# Editing a nanobody against ribosomal protein uS17

The target was small ribosomal subunit protein uS17 from unclassified Candidatus Omnitrophota.

Target sequence: MAEHQRKQAIGIVVSNKMEKTAIVEVTRRVQHPVYQKVMTRRKKYVAHDEQKAAKIGDKVLMVESKPISKTKRWRIVQILSTAS

Starting nanobody, numbered sequentially along the chain: EVQLVESGGGLVQAGDSLRLSCTASGRISDNDVMAWFRQAPGKEREFVSVILESVRYKDYADSVRGRFSISADSAKNTVYLQMNSLKPEDTAVYYCAVLERDTGGIVRLGKYYGHWGQGTQVTVSS

Structure prediction before any mutation:
Amino acid sequence: MAEHQRKQAIGIVVSNKMEKTAIVEVTRRVQHPVYQKVMTRRKKYVAHDEQKAAKIGDKVLMVESKPISKTKRWRIVQILSTAS
Amino acid sequence: EVQLVESGGGLVQAGDSLRLSCTASGRISDNDVMAWFRQAPGKEREFVSVILESVRYKDYADSVRGRFSISADSAKNTVYLQMNSLKPEDTAVYYCAVLERDTGGIVRLGKYYGHWGQGTQVTVSS
Repeated sequence: MAEHQRKQAIGIVVSNKMEKTAIVEVTRRVQHPVYQKVMTRRKKYVAHDEQKAAKIGDKVLMVESKPISKTKRWRIVQILSTAS
Repeated sequence: EVQLVESGGGLVQAGDSLRLSCTASGRISDNDVMAWFRQAPGKEREFVSVILESVRYKDYADSVRGRFSISADSAKNTVYLQMNSLKPEDTAVYYCAVLERDTGGIVRLGKYYGHWGQGTQVTVSS
């Protein structure tokens, strides 16, 4: 069995203005190992939304895949919750 | 191909706890979406809880949040629903369901689930 290292991420859709494309913001919390302070990092990803199902505010699951275009390497595979 | 069997239902009093189990007879991936729904007499089936083990994601309906806990044992192809502080309003048939990942479906909506168990009755008396 070939091992594959497909990355996964959960984030919030912040834009869906482009055709079959959503911008997904992933927020991570990292605890500082010495000071125990929680730090917040946010990163935006360009994700393919083949079903045109993702709306602004939705929480989605993305997986990293083969490039769909020059800049799209992520694909929305599930909608976990909706903002409505 | 996947067959789901729920168990652990019964008659209990308000404030009691129950643990439901759902065992799959077919292959279940850590990447599949496993969920519990329930249907009270005369009402539409409603979402209760969902787990996506591969990304450690869990969610609950607001009506059960803080009282119910979902977990999975992938080695046994089993999903559990721990129900604490039960109320008469929790009386329903509880169904286990599977949604294959990568389908684009909304995990809180039952219409996207392709495989359902037969259900187990939970009755909570006052």

All structures and binding effects described here came from computation rather than measurement.

## CDR3 beside target V77 and Q78

In the R101T mutant, predicted binding was about as strong as in the parent, the best design so far. R101, in the binder's CDR3, had hydrogen-bonded to target Q8 and rested against target V77, whereas the shorter threonine only grazed target R6, V77 and Q78. Binder D102 and G104 also lost their hold on target V77. New contacts may have compensated: binder L52 met target L61, and the backbone of binder G105 bonded to target Q78. The starting design remained the parent.

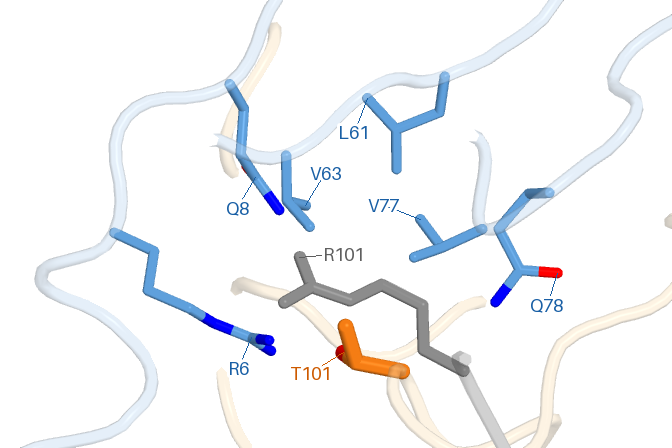
R101T near target R6, Q8, V77 and Q78, with the old side chain in gray, the new one in orange and target residues in blue. Dashes in these pictures mark polar contacts in a single prediction; the text goes by what most predictions agree on, which may be fewer bonds.

L99V probably impaired binding severely, according to the prediction. Binder L99, also in CDR3, had leaned on target Q78, but with valine the complex could not be modelled reliably. Valine is shorter and branches next to the backbone, so it may have lacked the reach or shape to fill that space. Leucine was kept.

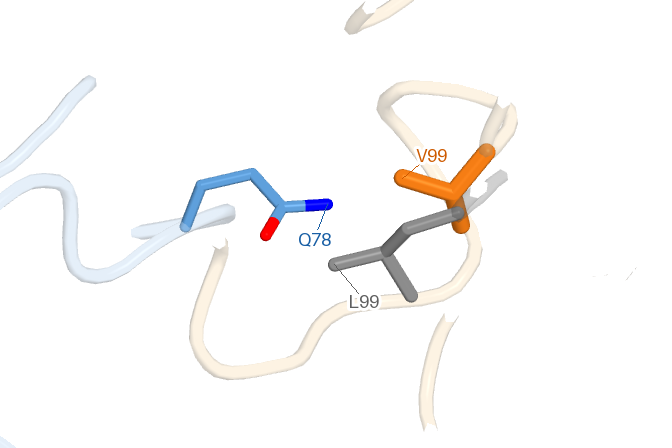
L99V beside target Q78.

It seemed that D102N left predicted affinity about where it was. Asparagine lay against target V77 just as the aspartate had. The two side chains are similar in size, and the result suggested that this parent gained little from the negative charge. The edit was not carried forward.

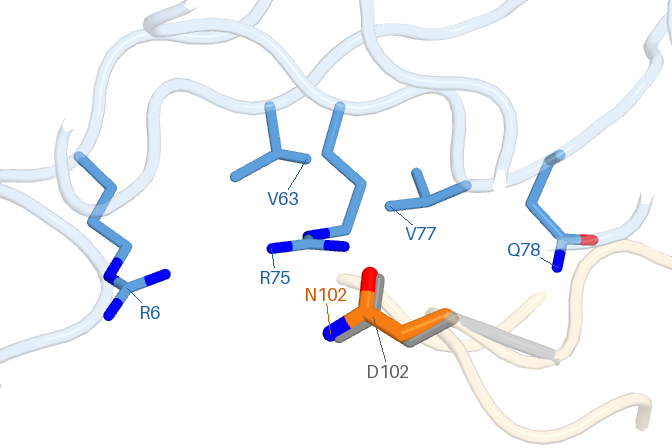
D102N among target R6, R75 and V77.

## CDR2 and CDR3 on the target's strands

The predicted verdict on V55K/D102L was weaker binding. V55, in the binder's CDR2, had nestled against target Q8, I10 and L61. Lysine kept the Q8 and I10 contacts and added a hydrogen bond to the Q8 backbone, but it left target L61, which binder L52 now touched. Leucine at binder 102 only brushed target V77 and Q78. Either a charge beside a nonpolar patch or the looser CDR3 contact could have been the cost, and neither edit was kept.

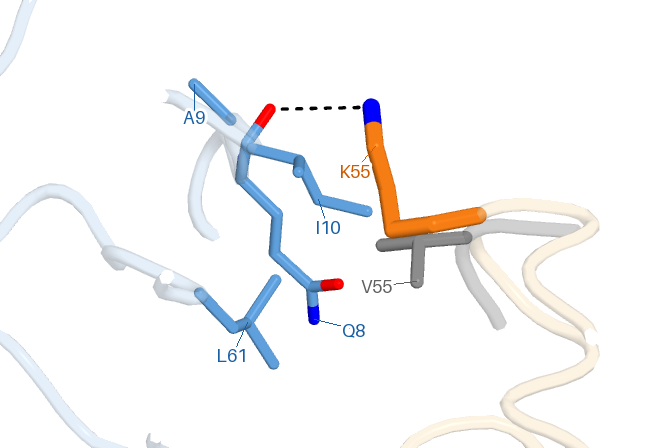
V55K against target Q8, I10 and L61.

In the R101D mutant, computed binding was far weaker than in the parent. No dependable pose emerged to show what replaced the arginine's contacts with target Q8 and V77. Threonine had been tolerated here, so losing the arginine was not a sufficient explanation. A short, negatively charged side chain may have been a poor fit for this spot. The parent stayed.

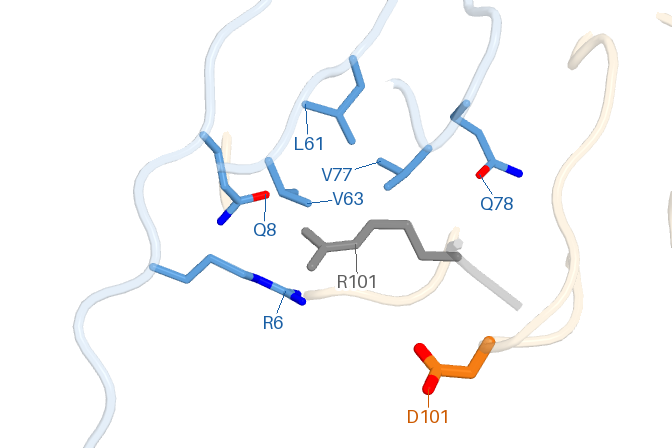
R101D laid onto the parent's pose, near target R6, Q8 and V77.

Y57N/L99F was predicted to impair binding greatly and was dropped. Y57, in the binder's CDR2, had spread across target I10, K59 and L80, while binder L99 had met target Q78. Asparagine offers much less surface than tyrosine, and phenylalanine is bulkier and stiffer than leucine. With the mutant's placement uncertain, the loss could not be divided between the edits.

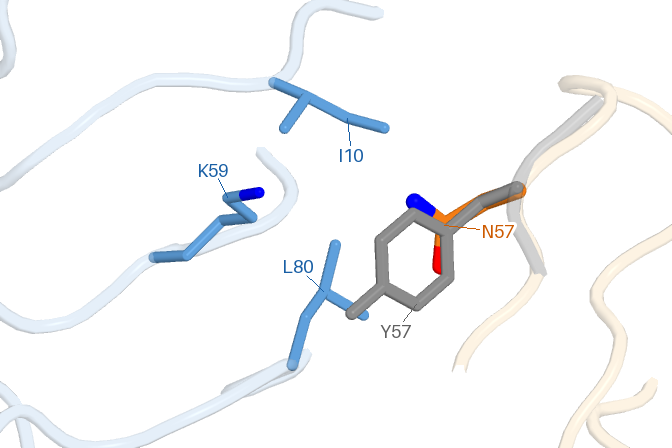
Y57N laid onto the parent's pose, beside target I10, K59 and L80.

It appeared that Y57L/L99P left predicted affinity far lower, with no trustworthy arrangement of the complex. Leucine kept binder 57 nonpolar but removed the flat ring that had covered target I10, K59 and L80. Proline at binder 99 shortened the side chain facing target Q78 and restricted the backbone near the base of CDR3. Either change could have done the damage, and both were discarded.

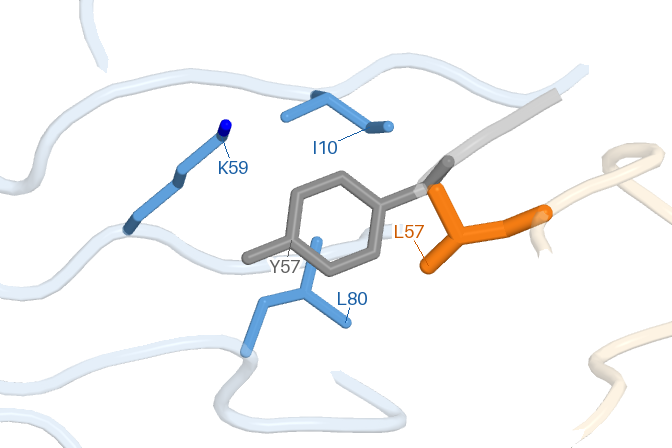
Y57L beside target I10, K59 and L80.

For V55I/R101D, the computed verdict was much worse binding. Isoleucine added only a methylene group to the binder side chain facing target Q8, I10 and L61, but the mutant had no reliable pose in which to inspect its fit. R101D alone had already caused a large drop, so this mutant revealed little about V55I. The parent was unchanged.

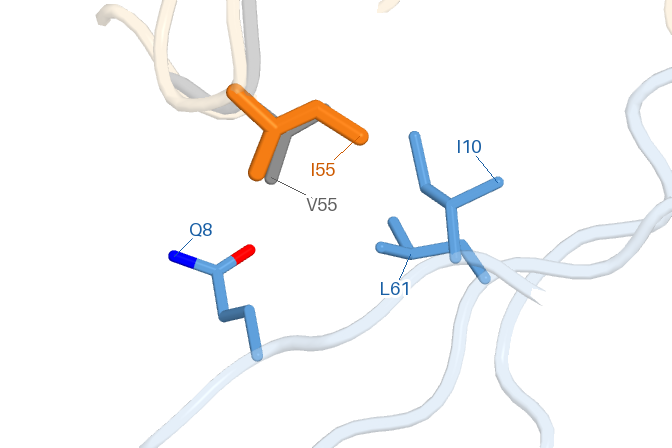
V55I laid onto the parent's pose, against target Q8, I10 and L61.

## CDR3 along target V77 to L80

In the I106A mutant, predicted binding was far weaker than in the parent, and the binder could not be placed with confidence. Binder I106 had rested on target I79, while its neighbors G105 and V107 formed backbone hydrogen bonds with that same residue, as paired strands do. Alanine removed most of the nonpolar surface that presumably supported this pairing. Isoleucine was retained.

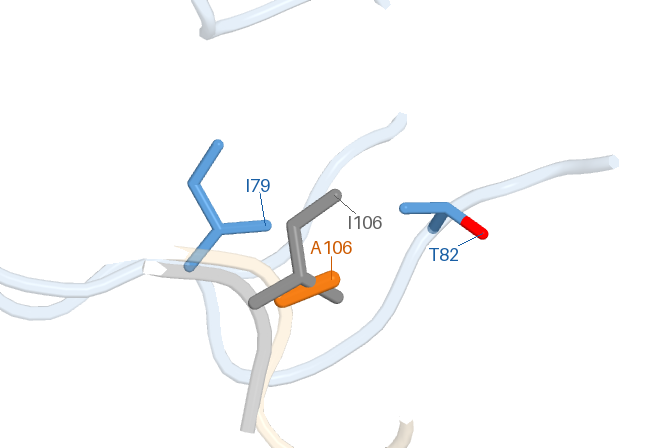
I106A laid onto the parent's pose, near target I79 and T82.

D102E/G104E probably weakened binding a great deal, by the prediction. Binder D102 had touched target V77, and binder G104 had bonded to it backbone to backbone. The edits lengthened one acidic side chain and introduced another where there had been none, which may have disturbed the loop. No credible pose was available to test that idea, and the pair was set aside.

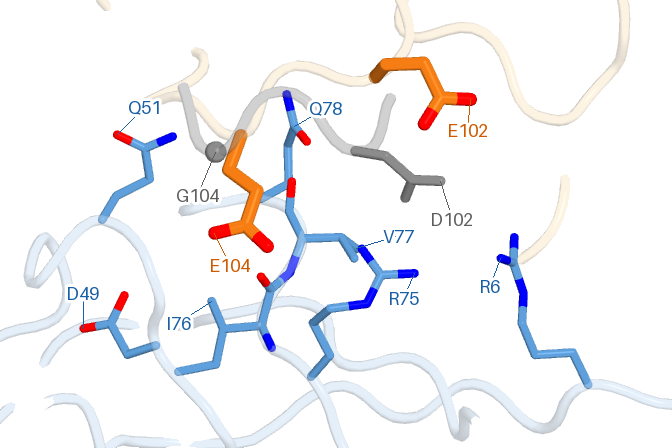
D102E/G104E laid onto the parent's pose, near target R6, Q51, R75 and V77.

It seemed that R101V left computed affinity much lower, with the binder's placement unresolved. Valine could not replace the arginine's hydrogen bond to target Q8, but the tolerated threonine had not done so either. Those two residues have nearly the same shape, so threonine's hydroxyl may have mattered, although the contacts did not explain the gap. Arginine stayed.

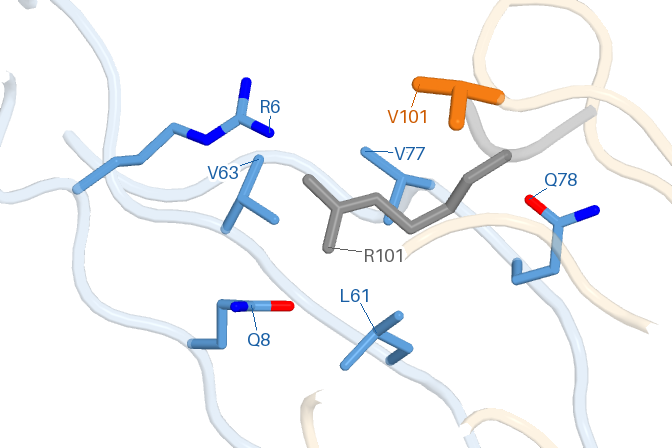
R101V laid onto the parent's pose, near target R6, Q8 and V77.

The predicted verdict on G104H was improved binding. The glycine had offered only a backbone hydrogen bond to target V77. Histidine gave that up and reached Q51, on a target loop, where its polar ring plausibly suited the glutamine and widened the interface. Elsewhere, binder L52 met target L61 and the backbone of binder T103 bonded to target Q78, while binder D102 left target V77. This mutant became the parent.

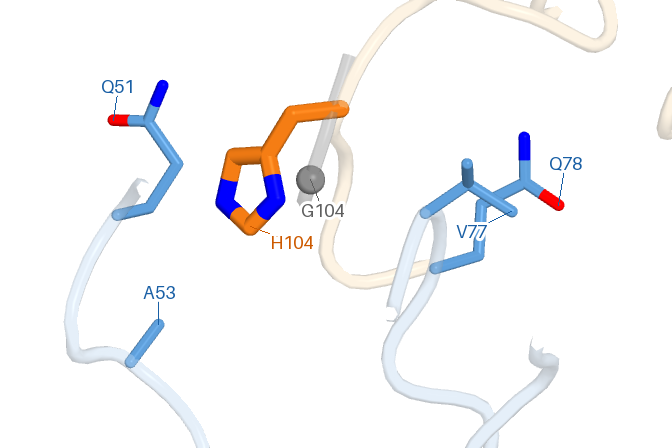
G104H near target Q51, A53, V77 and Q78.

## CDR1, CDR2 and the target's R6 to I10 stretch

In the Y57N mutant, modelled binding was far weaker than in the new parent. There, binder Y57 lay over target I10 and L80 and hydrogen-bonded to the L80 backbone. Asparagine can also form hydrogen bonds, but it probably lacked the reach and broad surface needed, and no reliable pose resulted. Made alone this time, the edit showed that the tyrosine mattered in its own right, and it was not kept.

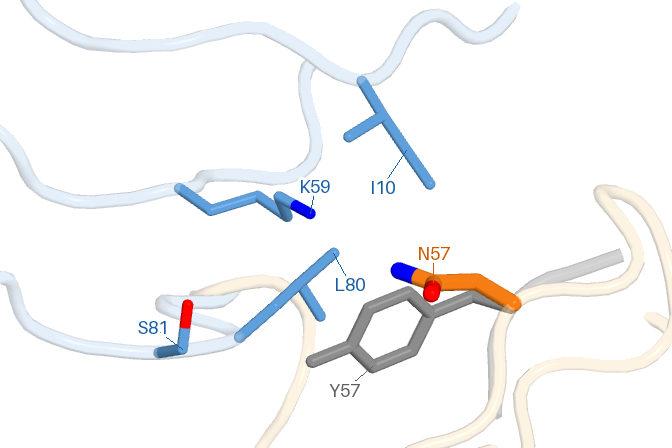
Y57N laid onto the parent's pose, near target I10, L80 and S81.

L52T/D102N was predicted to impair binding. Binder L52 had rested against target L61, but the smaller, more polar threonine made no lasting contact. In this parent, binder D102 formed salt bridges with target R6 and R75, whereas neutral asparagine only skimmed target R6, V63 and V77. Binder N31 also lost its hydrogen bond to target Q8. D102N had been harmless earlier, but the aspartate had different partners then, so L52T could not take all the blame. Both edits were dropped.

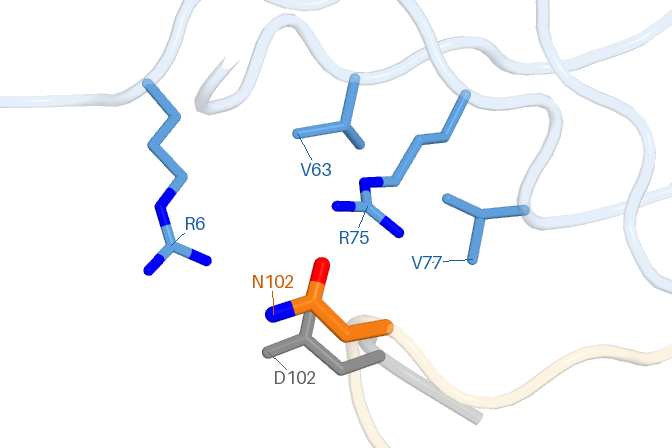
D102N among target R6, V63, R75 and V77.

It appeared that N31I left predicted affinity roughly unchanged. The CDR1 asparagine had hydrogen-bonded to target Q8, and isoleucine found no steady partner. Binder L52 shifted from target L61 to L80, binder V33 left target Q78, and binder D102 regained target V77. Binder T103 exchanged its backbone bond to target Q78 for a side-chain one. These gains and losses may have cancelled, and the parent stayed.

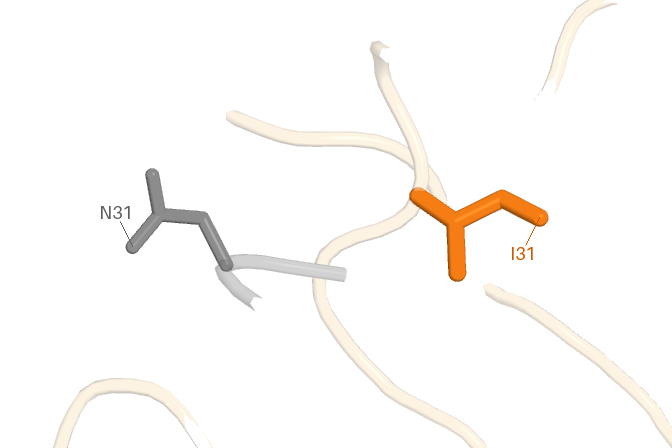
N31I with the old binder laid onto the new pose, where no target residue is close enough to be drawn.

## CDR3 from target R6 to L80

For E100Q/D102Y, the computed verdict was better binding. Binder 100 only brushed target Q78, whether as glutamate or glutamine. At binder 102, tyrosine replaced the salt bridges to target R6 and R75 with close contact against target R6 and V63. An aromatic ring can lie along an arginine while covering a nonpolar neighbor, which may have outweighed the lost charge pairing. Neither edit was tested alone, so the credit belonged to the pair, and this mutant became the parent.

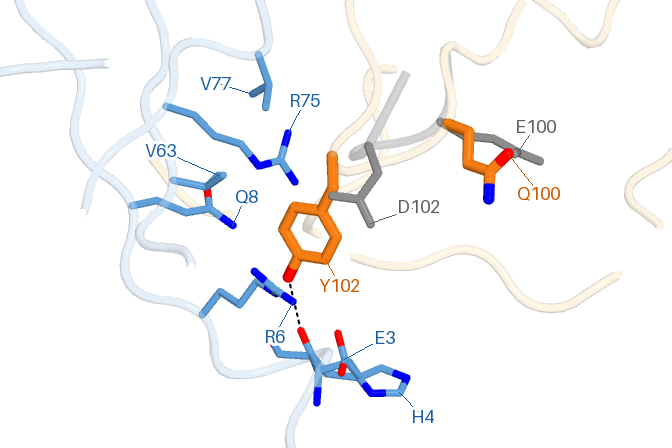
E100Q/D102Y near target R6, Q8, V63 and R75.

In the V107N mutant, predicted binding was far weaker than in the parent, and the pose was uncertain. Binder V107 had pressed against target Q78 and L80 while pairing its backbone with target I79. Asparagine is polar and less inclined to form strands, so it may have undermined both roles. Valine was kept.

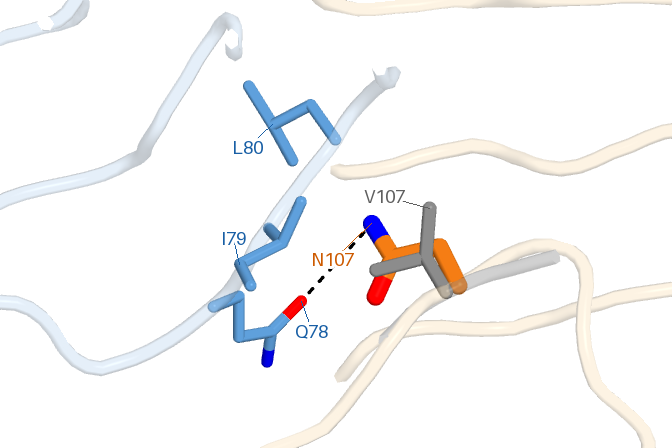
V107N beside target Q78, I79 and L80.

## The interface as a whole

The best design carried E100Q/D102Y/G104H. Its predicted binding was far better than that of the starting nanobody, although the modelled interface was only moderately confident.

Final sequence: EVQLVESGGGLVQAGDSLRLSCTASGRISDNDVMAWFRQAPGKEREFVSVILESVRYKDYADSVRGRFSISADSAKNTVYLQMNSLKPEDTAVYYCAVLQRYTHGIVRLGKYYGHWGQGTQVTVSS

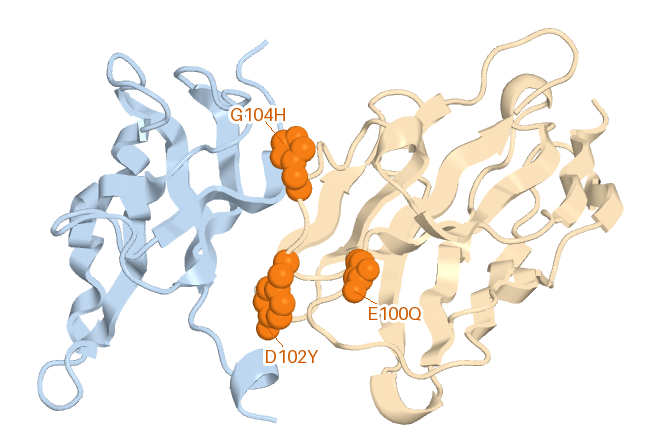
The final complex, with the target in pale blue, the binder in pale orange and the side chains changed from the start as orange spheres.

The predictions favored a binder that paired its backbone with the target's V77 to I79 strand, here through G105 and V107, and supported that pairing with nonpolar side chains. Binder I106 covered target I79, V107 met target Q78 and L80, and L99 leaned on target Q78. In CDR2, they favored tyrosine at 57 over target I10 and L80. Nonpolar L52 and V55 beside target L61 also seemed worth keeping, though they were changed only alongside other edits.

The predicted gains came around this core, from histidine at binder 104 reaching target Q51, and from tyrosine at binder 102 against target R6 and V63 together with glutamine at 100. Individual hydrogen bonds to target Q8 appeared dispensable, and the salt bridges to target R6 and R75 could be traded away.

The predictions argued against shrinking binder L99 or I106, putting asparagine at 57 or 107, placing aspartate or valine at 101, and introducing glutamate at both 102 and 104. Overall, they favored preserving the paired strand and its nonpolar cover while extending ring-bearing side chains from CDR3 toward the edges of the site.